The target was the head-tail connector protein of Oenococcus oeni.

Target sequence: MADDSAVTPVAPVTPAIMQDYLKVEADESVLQDLITTSEIETQNAINSDIPLTVYRTYSVFNQAVKTLVDFLYFSRGDQSDQKVAYPLSYQFLLNNLRWKVLNDYII

Starting binder sequence: SDRELVKRTIKMFKGMIKELKKLLKALEEDPEALEKLIKEDRKFFEEIARKYAPGKSEKGQKKAFLEFEKKELRRQIKNFEELLEKIKEKLQ

Here is the predicted structure of the unmutated complex.
């Protein structure tokens, strides 16, 4: 088990990754804005005092970010004041991440 | 203080467990609960159906999705209940 501690850092979500994930050629600056928003939203949902660099080491965080970017990207044409609930898929990933982070970092 | 942070975390976990159990109960007892979830997250339903019920009828796809949802809810409830007990030990 000694080699398990040499885990390669997980690459952050990038506009190129999202273009491939969504199968679109969206403007990279638009995708970057959505990525930044999604990372911060996910961080705030758990603990904003834990830096994003820590969250990015969890593959579940990166998956949650991709899921939220997907949701925001395909709902961005609806500019109403209506609040839209985040999808259940994101909620499951967020709960999984919350458990992992609190189990590893706070507890 | 660390004790206050632990107490707030306990309160948050209890609330989360309660909501997860409420949803699990709704899925076990109310057919319209499943239809609401599918309507609210169609992409997720399609992803799970493609993975666990490829080529099945709509009825089979919904059955696979329901079983996945219940399994995931039970897993998350168990995980948070176990973590909650560990956190409570820090107050003793």
């Amino acid at each position: 088990m000694a080699d398990d501690s040499a885990v390669t850092p997980v690459a952050p979500v990038t506009p190129a990754i999202m273009q491939d994930y969504l199968k679109v050629e969206a403007d990279e600056s638009v995708l970057q804005d959505l990525i930044t928003t999604s990372e911060i939203e996910t961080q705030n949902a758990i603990n904003s005092d834990i830096p994003l660099t820590v969250y990015r080491t969890y593959s579940v965080f990166n998956q949650a970010v991709k899921t939220l970017v997907d949701f925001l990207y395909f709902s961005r044409g609806d500019q109403s004041d209506q609040k839209v609930a985040y999808p259940l898929s994101y909620q499951f990933l967020l709960n999984n991440l919350r458990w992992k982070v609190l189990n590893d970092y706070i507890i | 203080s660390d004790r206050e942070l632990v107490k707030r975390t306990i309160k948050m976990f209890k609330g989360m467990i309660k909501e997860l159990k409420k949803l699990l109960k709704a899925l076990e007892e109310d057919p319209e609960a499943l239809e609401k979830l599918i309507k609210e997250d169609r992409k997720f339903f399609e992803e799970i159906a493609r993975k666990y019920a490829p080529g099945k009828s709509e009825k089979g796809q919904k059955k696979a999705f329901l079983e996945f949802e219940k399994k995931e809810l039970r897993r998350q409830i168990k995980n948070f209940e176990e973590l909650l007990e560990k956190i409570k030990e820090k107050l003793q």

None of these binders was made or tested, so every structure and every effect on binding is a prediction.

The first mutant, carrying E72→N and N79→D, was predicted to attach to the target less firmly than the starting design. Both positions lay on the binder's fourth helix, where E72 had rested against target F92, and N79 had packed against target W99 and made a backbone hydrogen bond to it. The mutations shortened one side chain and moved a negative charge next to the tryptophan. The mutant could not be placed reliably on the target, so its contacts were unknown, and neither mutation could be blamed alone.

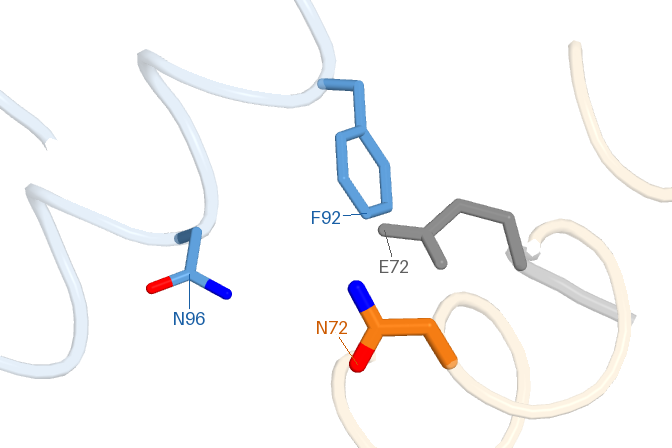
Binder mutation E72→N near target F92 and N96, with the old side chain in gray, the new one in orange and the target's residues in blue. Throughout, dashed lines are the polar contacts of just the one model drawn; the text follows the consensus of the predictions, so the two can differ.

Once L83→K was in the starting sequence, the predicted affinity was lower. Binder L83, also on the fourth helix, had lain against target W99 and I107. No trustworthy arrangement emerged for the lysine mutant, but a charged amine would plausibly be a poor partner for these nonpolar side chains, which cannot replace the water it would have to shed.

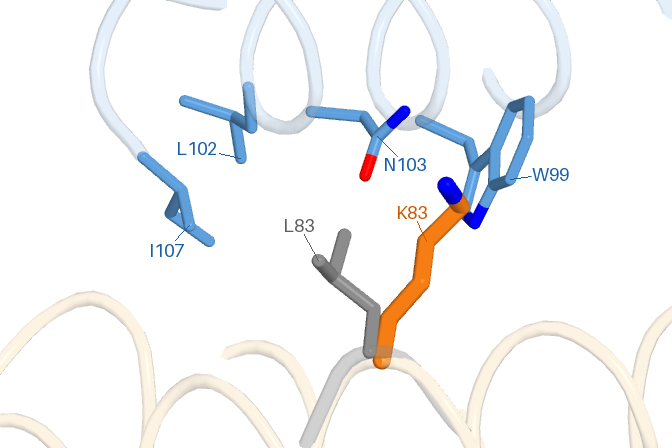
L83→K laid onto the earlier design's pose, beside target W99, L102, N103 and I107.

For modelled binding to the target, M16→H was harmful. On the binder's first helix, M16 had leaned against target R98. Histidine is shorter and more polar than methionine and may have covered the arginine less well, although the mutant's position was too uncertain to check this.

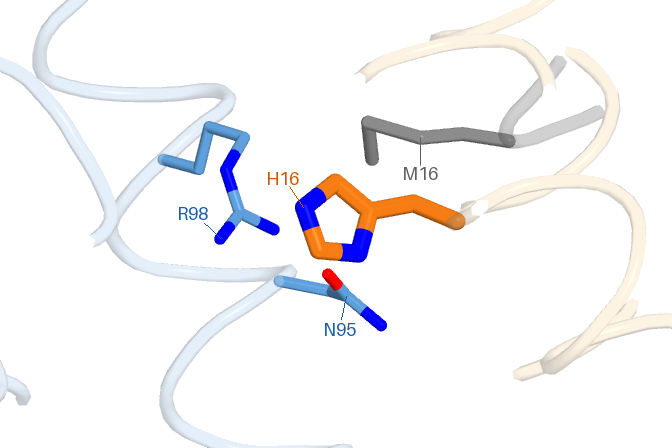
M16→H with target N95 and R98.

The next mutant bore L83→Y and was expected to bind less readily than the starting design. Tyrosine put a rigid ring and a hydroxyl where leucine had met target W99 and I107. The new contacts could not be established. Taken with the lysine result, this suggested that the site preferred a compact, fully nonpolar side chain.

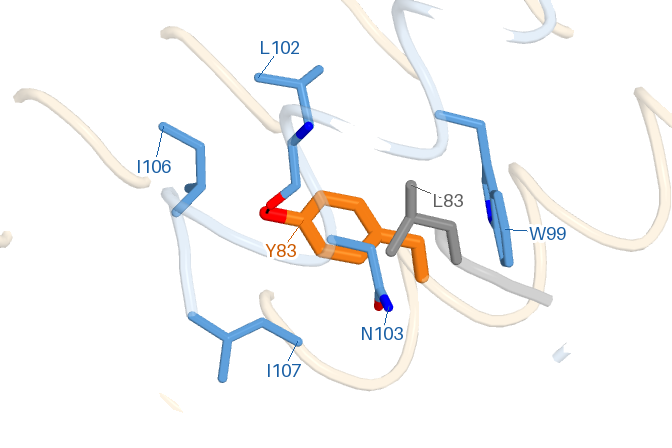
L83→Y among target W99, L102, N103, I106 and I107.

Carrying E69→R and L83→M together, the binder was predicted to hold the target less firmly. On the fourth helix, E69 had packed against target F92, while L83 had met target W99 and I107. Arginine reversed a charge, and methionine exchanged a branched side chain for a more flexible one. Without a dependable model of the complex or either single mutant, the loss could not be assigned.

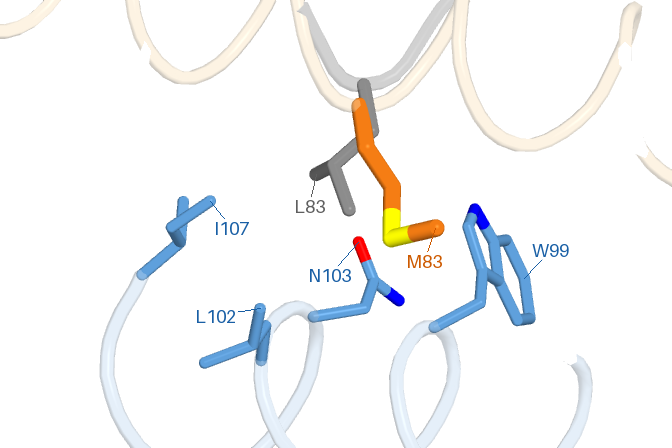
L83→M superimposed on the earlier design's pose, with target W99, L102, N103 and I107.

Once M16→W and L37→Y were both present, the computed affinity fell. M16 had contacted target R98, and L37, on the binder's second helix, had contacted target L88. Each mutation added a bulky aromatic group, but where the rings settled was unclear, and a paired result could not show how either would behave alone.

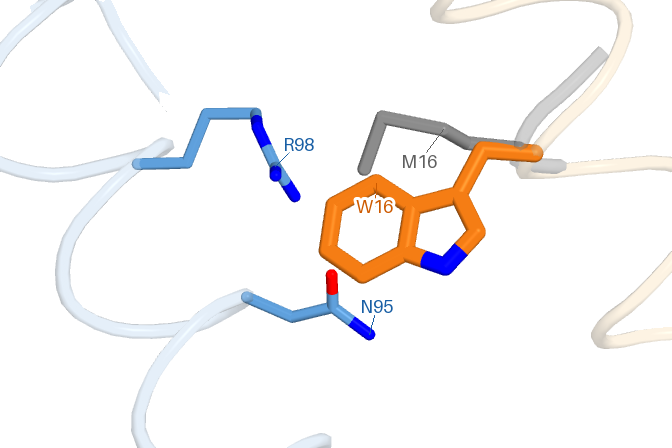
M16→W laid onto the earlier design's pose, near target N95 and R98.

For predicted binding, pairing L37→Y with D41→N was detrimental. L37 had touched target L88, while D41, in a binder loop, had packed against target P87 and hydrogen-bonded to S89 and to the backbone of L88 and S89. Aspartate is well suited to accepting hydrogen bonds at the start of a helix, and neutral asparagine usually does so more weakly. The tyrosine could equally have been responsible, however, and the mutant had no reliable placement. The starting binder remained the best design so far.

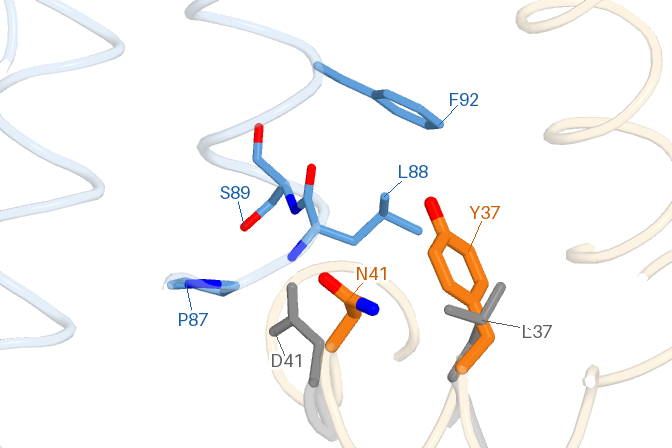
D41→N and L37→Y superimposed on the earlier design's pose, with target P87, L88, S89 and F92.

Given E69→T alone, the binder was predicted to bind the target far more readily. Threonine packed against target F92, as glutamate had, but offered the ring a small, uncharged side chain with a methyl group. Elsewhere, binder E72 and R75 gained hydrogen bonds to target N96, while binder I87 lost touch with target I107. A reasonable inference was that removing a long, charged side chain let the fourth helix seat better. This mutant became the best design so far.

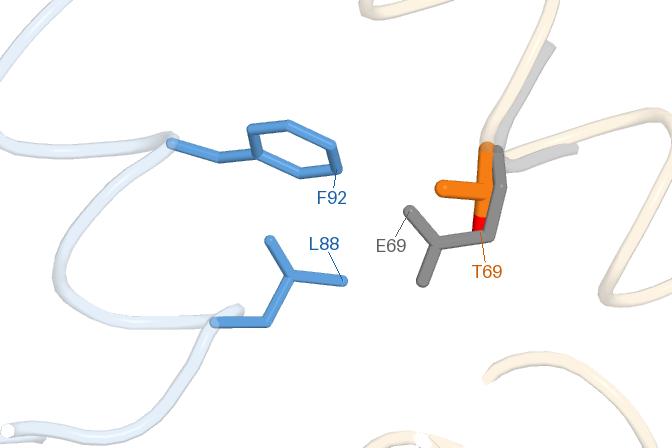
E69→T beside target L88 and F92.

Carrying M16→W on top of E69→T, the binder attached more firmly in the prediction. Methionine had reached only target R98, whereas tryptophan met both R98 and L102. A broad aromatic ring can lie along an arginine and still cover a neighbouring leucine, which may explain the gain. Binder Q76 also replaced E72 as a hydrogen-bond partner of target N96. M16→W was kept, a reminder that its earlier showing, with L37→Y and without E69→T, had been no verdict on the mutation itself.

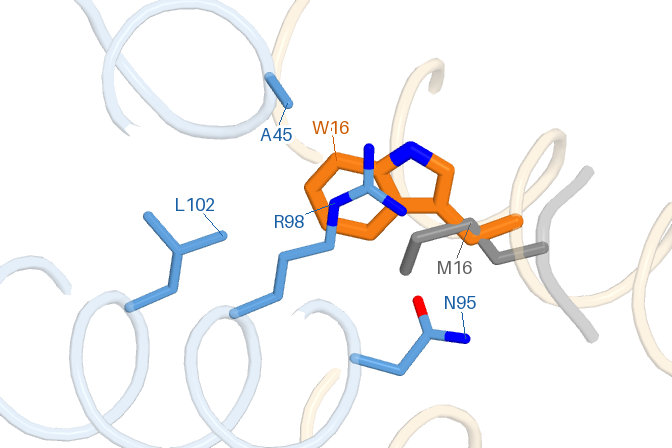
M16→W with target A45, N95, R98 and L102.

Once E40→F was added, the predicted affinity was far lower than that of the best design so far. E40, on the binder's second helix, had only grazed target A85 and P87. Phenylalanine packed against both and also reached target F71 and Y86, so the contacts did not explain the loss. More packing had not made a better design, and the mutation was dropped.

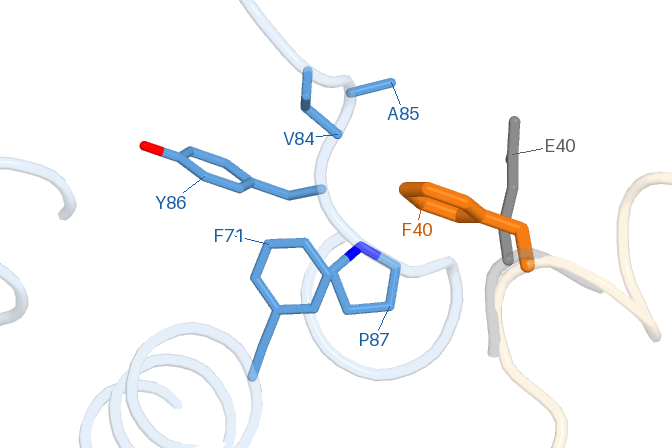
E40→F near target F71, V84, A85, Y86 and P87.

For computed binding, the combination of Q76→Y and L83→I on the fourth helix was very harmful. Q76 had hydrogen-bonded to target N95 and N96 and to the backbone of F92. Tyrosine kept the backbone bond but merely packed against the asparagines. L83 had by now been touching target W99, L102, N103 and I107, of which isoleucine retained only W99 and I107.

Along the same helix, binder R75 lost its hydrogen bond to target N96, N79 its backbone bond to W99, and K86 its contact with I107. New packing of binder W16 on target I46 and binder F65 on target L88 evidently did not compensate. The helix's polar network seemed to have been disturbed, but either mutation could have done this, and neither was kept.

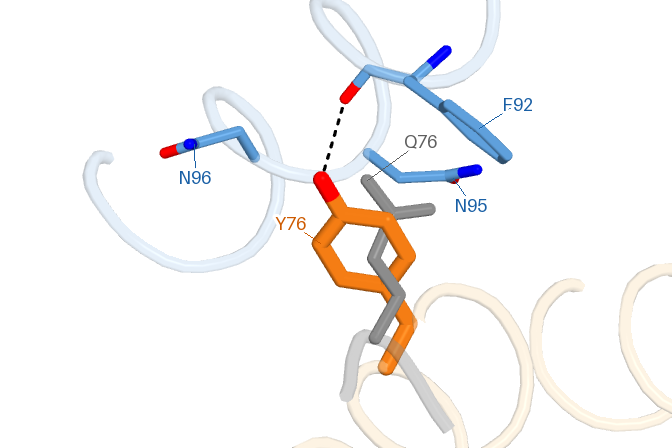
Q76→Y with target F92, N95 and N96.

With F13→V and I87→L introduced, the binder was expected to bind more readily than the best design so far. On the first helix, F13 had packed against target L102, which valine only brushed. On the fourth, I87 had been lying against target I106, and leucine met I107 instead. Binder L5 and T9 gained contacts with target I106 and L102, respectively, and binder K86 hydrogen-bonded to target N103 as L83 lost contact with it. Removing the ring may have let the first helix approach, or leucine may have fitted better. Their effects were not separated, and both were carried forward.

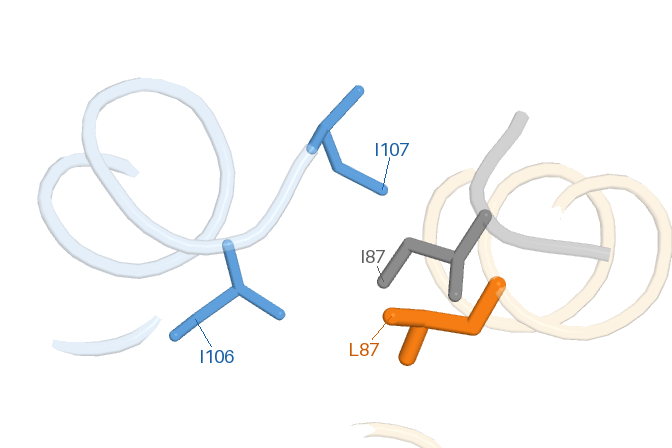
I87→L beside target I106 and I107.

Carrying R75→Q, the next mutant was predicted to attach about as firmly as the best design so far. R75, on the fourth helix, had hydrogen-bonded to target N96. The shorter glutamine found no lasting partner on the target, and binder Q76 also lost its bond to N96. These bonds apparently added little, perhaps because water could stand in for them. R75 stayed.

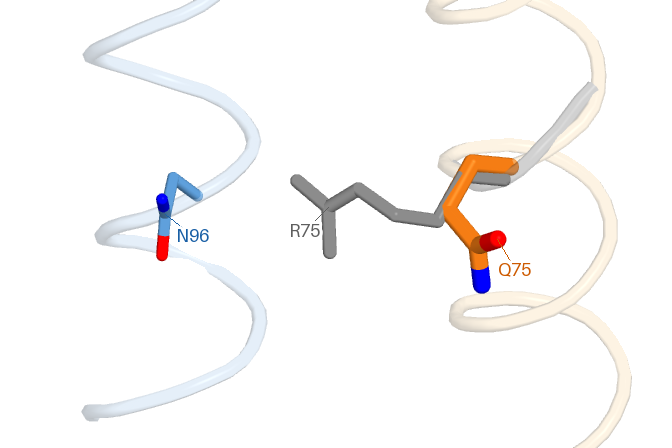
R75→Q with target N96.

Once F44→L was in the sequence, the modelled affinity was essentially unchanged. F44, on the binder's third helix, had covered target L88, S89 and F92. Leucine kept L88 and S89 but fell short of F92, and binder T69 lost its F92 contact too. A smaller nonpolar side chain seemed sufficient here, but it offered no advantage and F44 was retained.

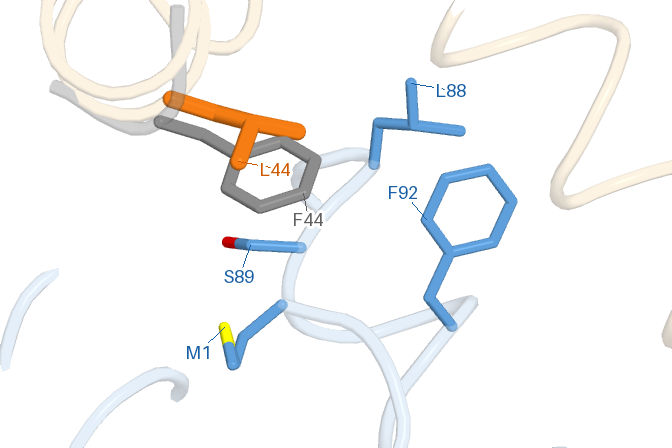
F44→L near target M1, L88, S89 and F92.

For predicted binding, D41→T was of little consequence. Threonine gave up the loop aspartate's packing on target P87 and its hydrogen bonds to L88 and S89. It lay against L88 instead, and binder L37 gained a contact there as well. Nonpolar packing may have offset the lost hydrogen bonds. The design kept D41.

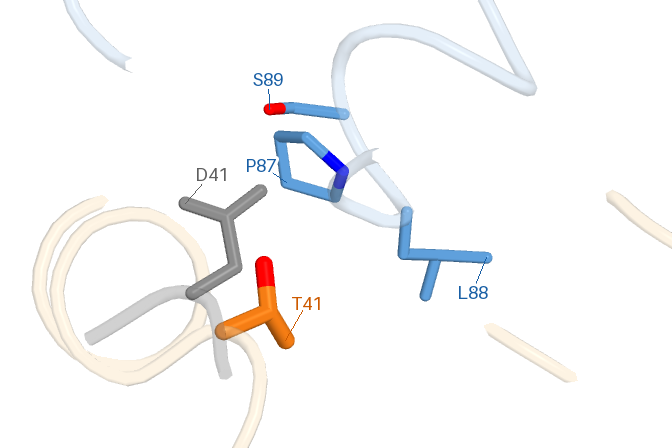
D41→T with target P87, L88 and S89.

Bearing W16→Y, the binder was expected to bind much as the best design so far did. Tryptophan had spanned target R98 and L102, whereas tyrosine left L102 and both packed against and hydrogen-bonded to R98. Binder T9 gained a contact with target I106, and binder Q76 stopped packing against target N95. Either large aromatic side chain appeared to suit the arginine, and W16 remained.

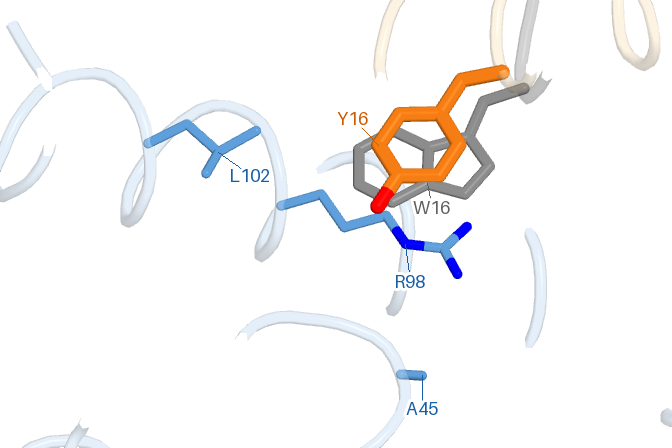
W16→Y beside target A45, R98 and L102.

The best design overall combined F13→V, M16→W, E69→T and I87→L. It was predicted to bind far better than the starting binder, and its interface was modelled with confidence.

Final binder sequence: SDRELVKRTIKMVKGWIKELKKLLKALEEDPEALEKLIKEDRKFFEEIARKYAPGKSEKGQKKAFLEFTKKELRRQIKNFEELLEKLKEKLQ

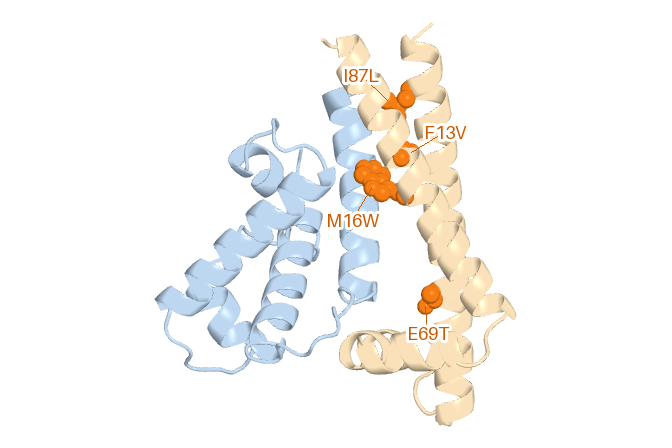
The whole final complex, with the target in pale blue, the binder in pale orange and the side chains that differ from the start as orange spheres.

Against this target, the predictions favored a binder whose fourth helix ran along target F92, N95, N96, W99, L102 and I107. The clearest preference was for small, uncharged threonine at binder position 69, which joined E72 and L73 around target F92. Farther along, the favored design used Q76 to hydrogen-bond to the target's asparagines, N79 and F80 to meet W99, and leucines at 83 and 87 to cover the nonpolar surface around I107. On the first helix, the predictions favored tryptophan or tyrosine at position 16 against target R98, and valine at 13 when paired with leucine at 87.

At the other end, binder D41 and F44 met the stretch from target P87 to F92, and binder K43 formed a salt bridge with target D70 that no mutant probed. Threonine at 41, leucine at 44 and glutamine at 75 were each tolerated. The predictions argued against lysine or tyrosine at binder position 83, histidine at 16 and especially phenylalanine at 40. Mutations that lost ground only in pairs, most sharply Q76→Y with L83→I, were disfavored as combinations, with their individual effects unresolved.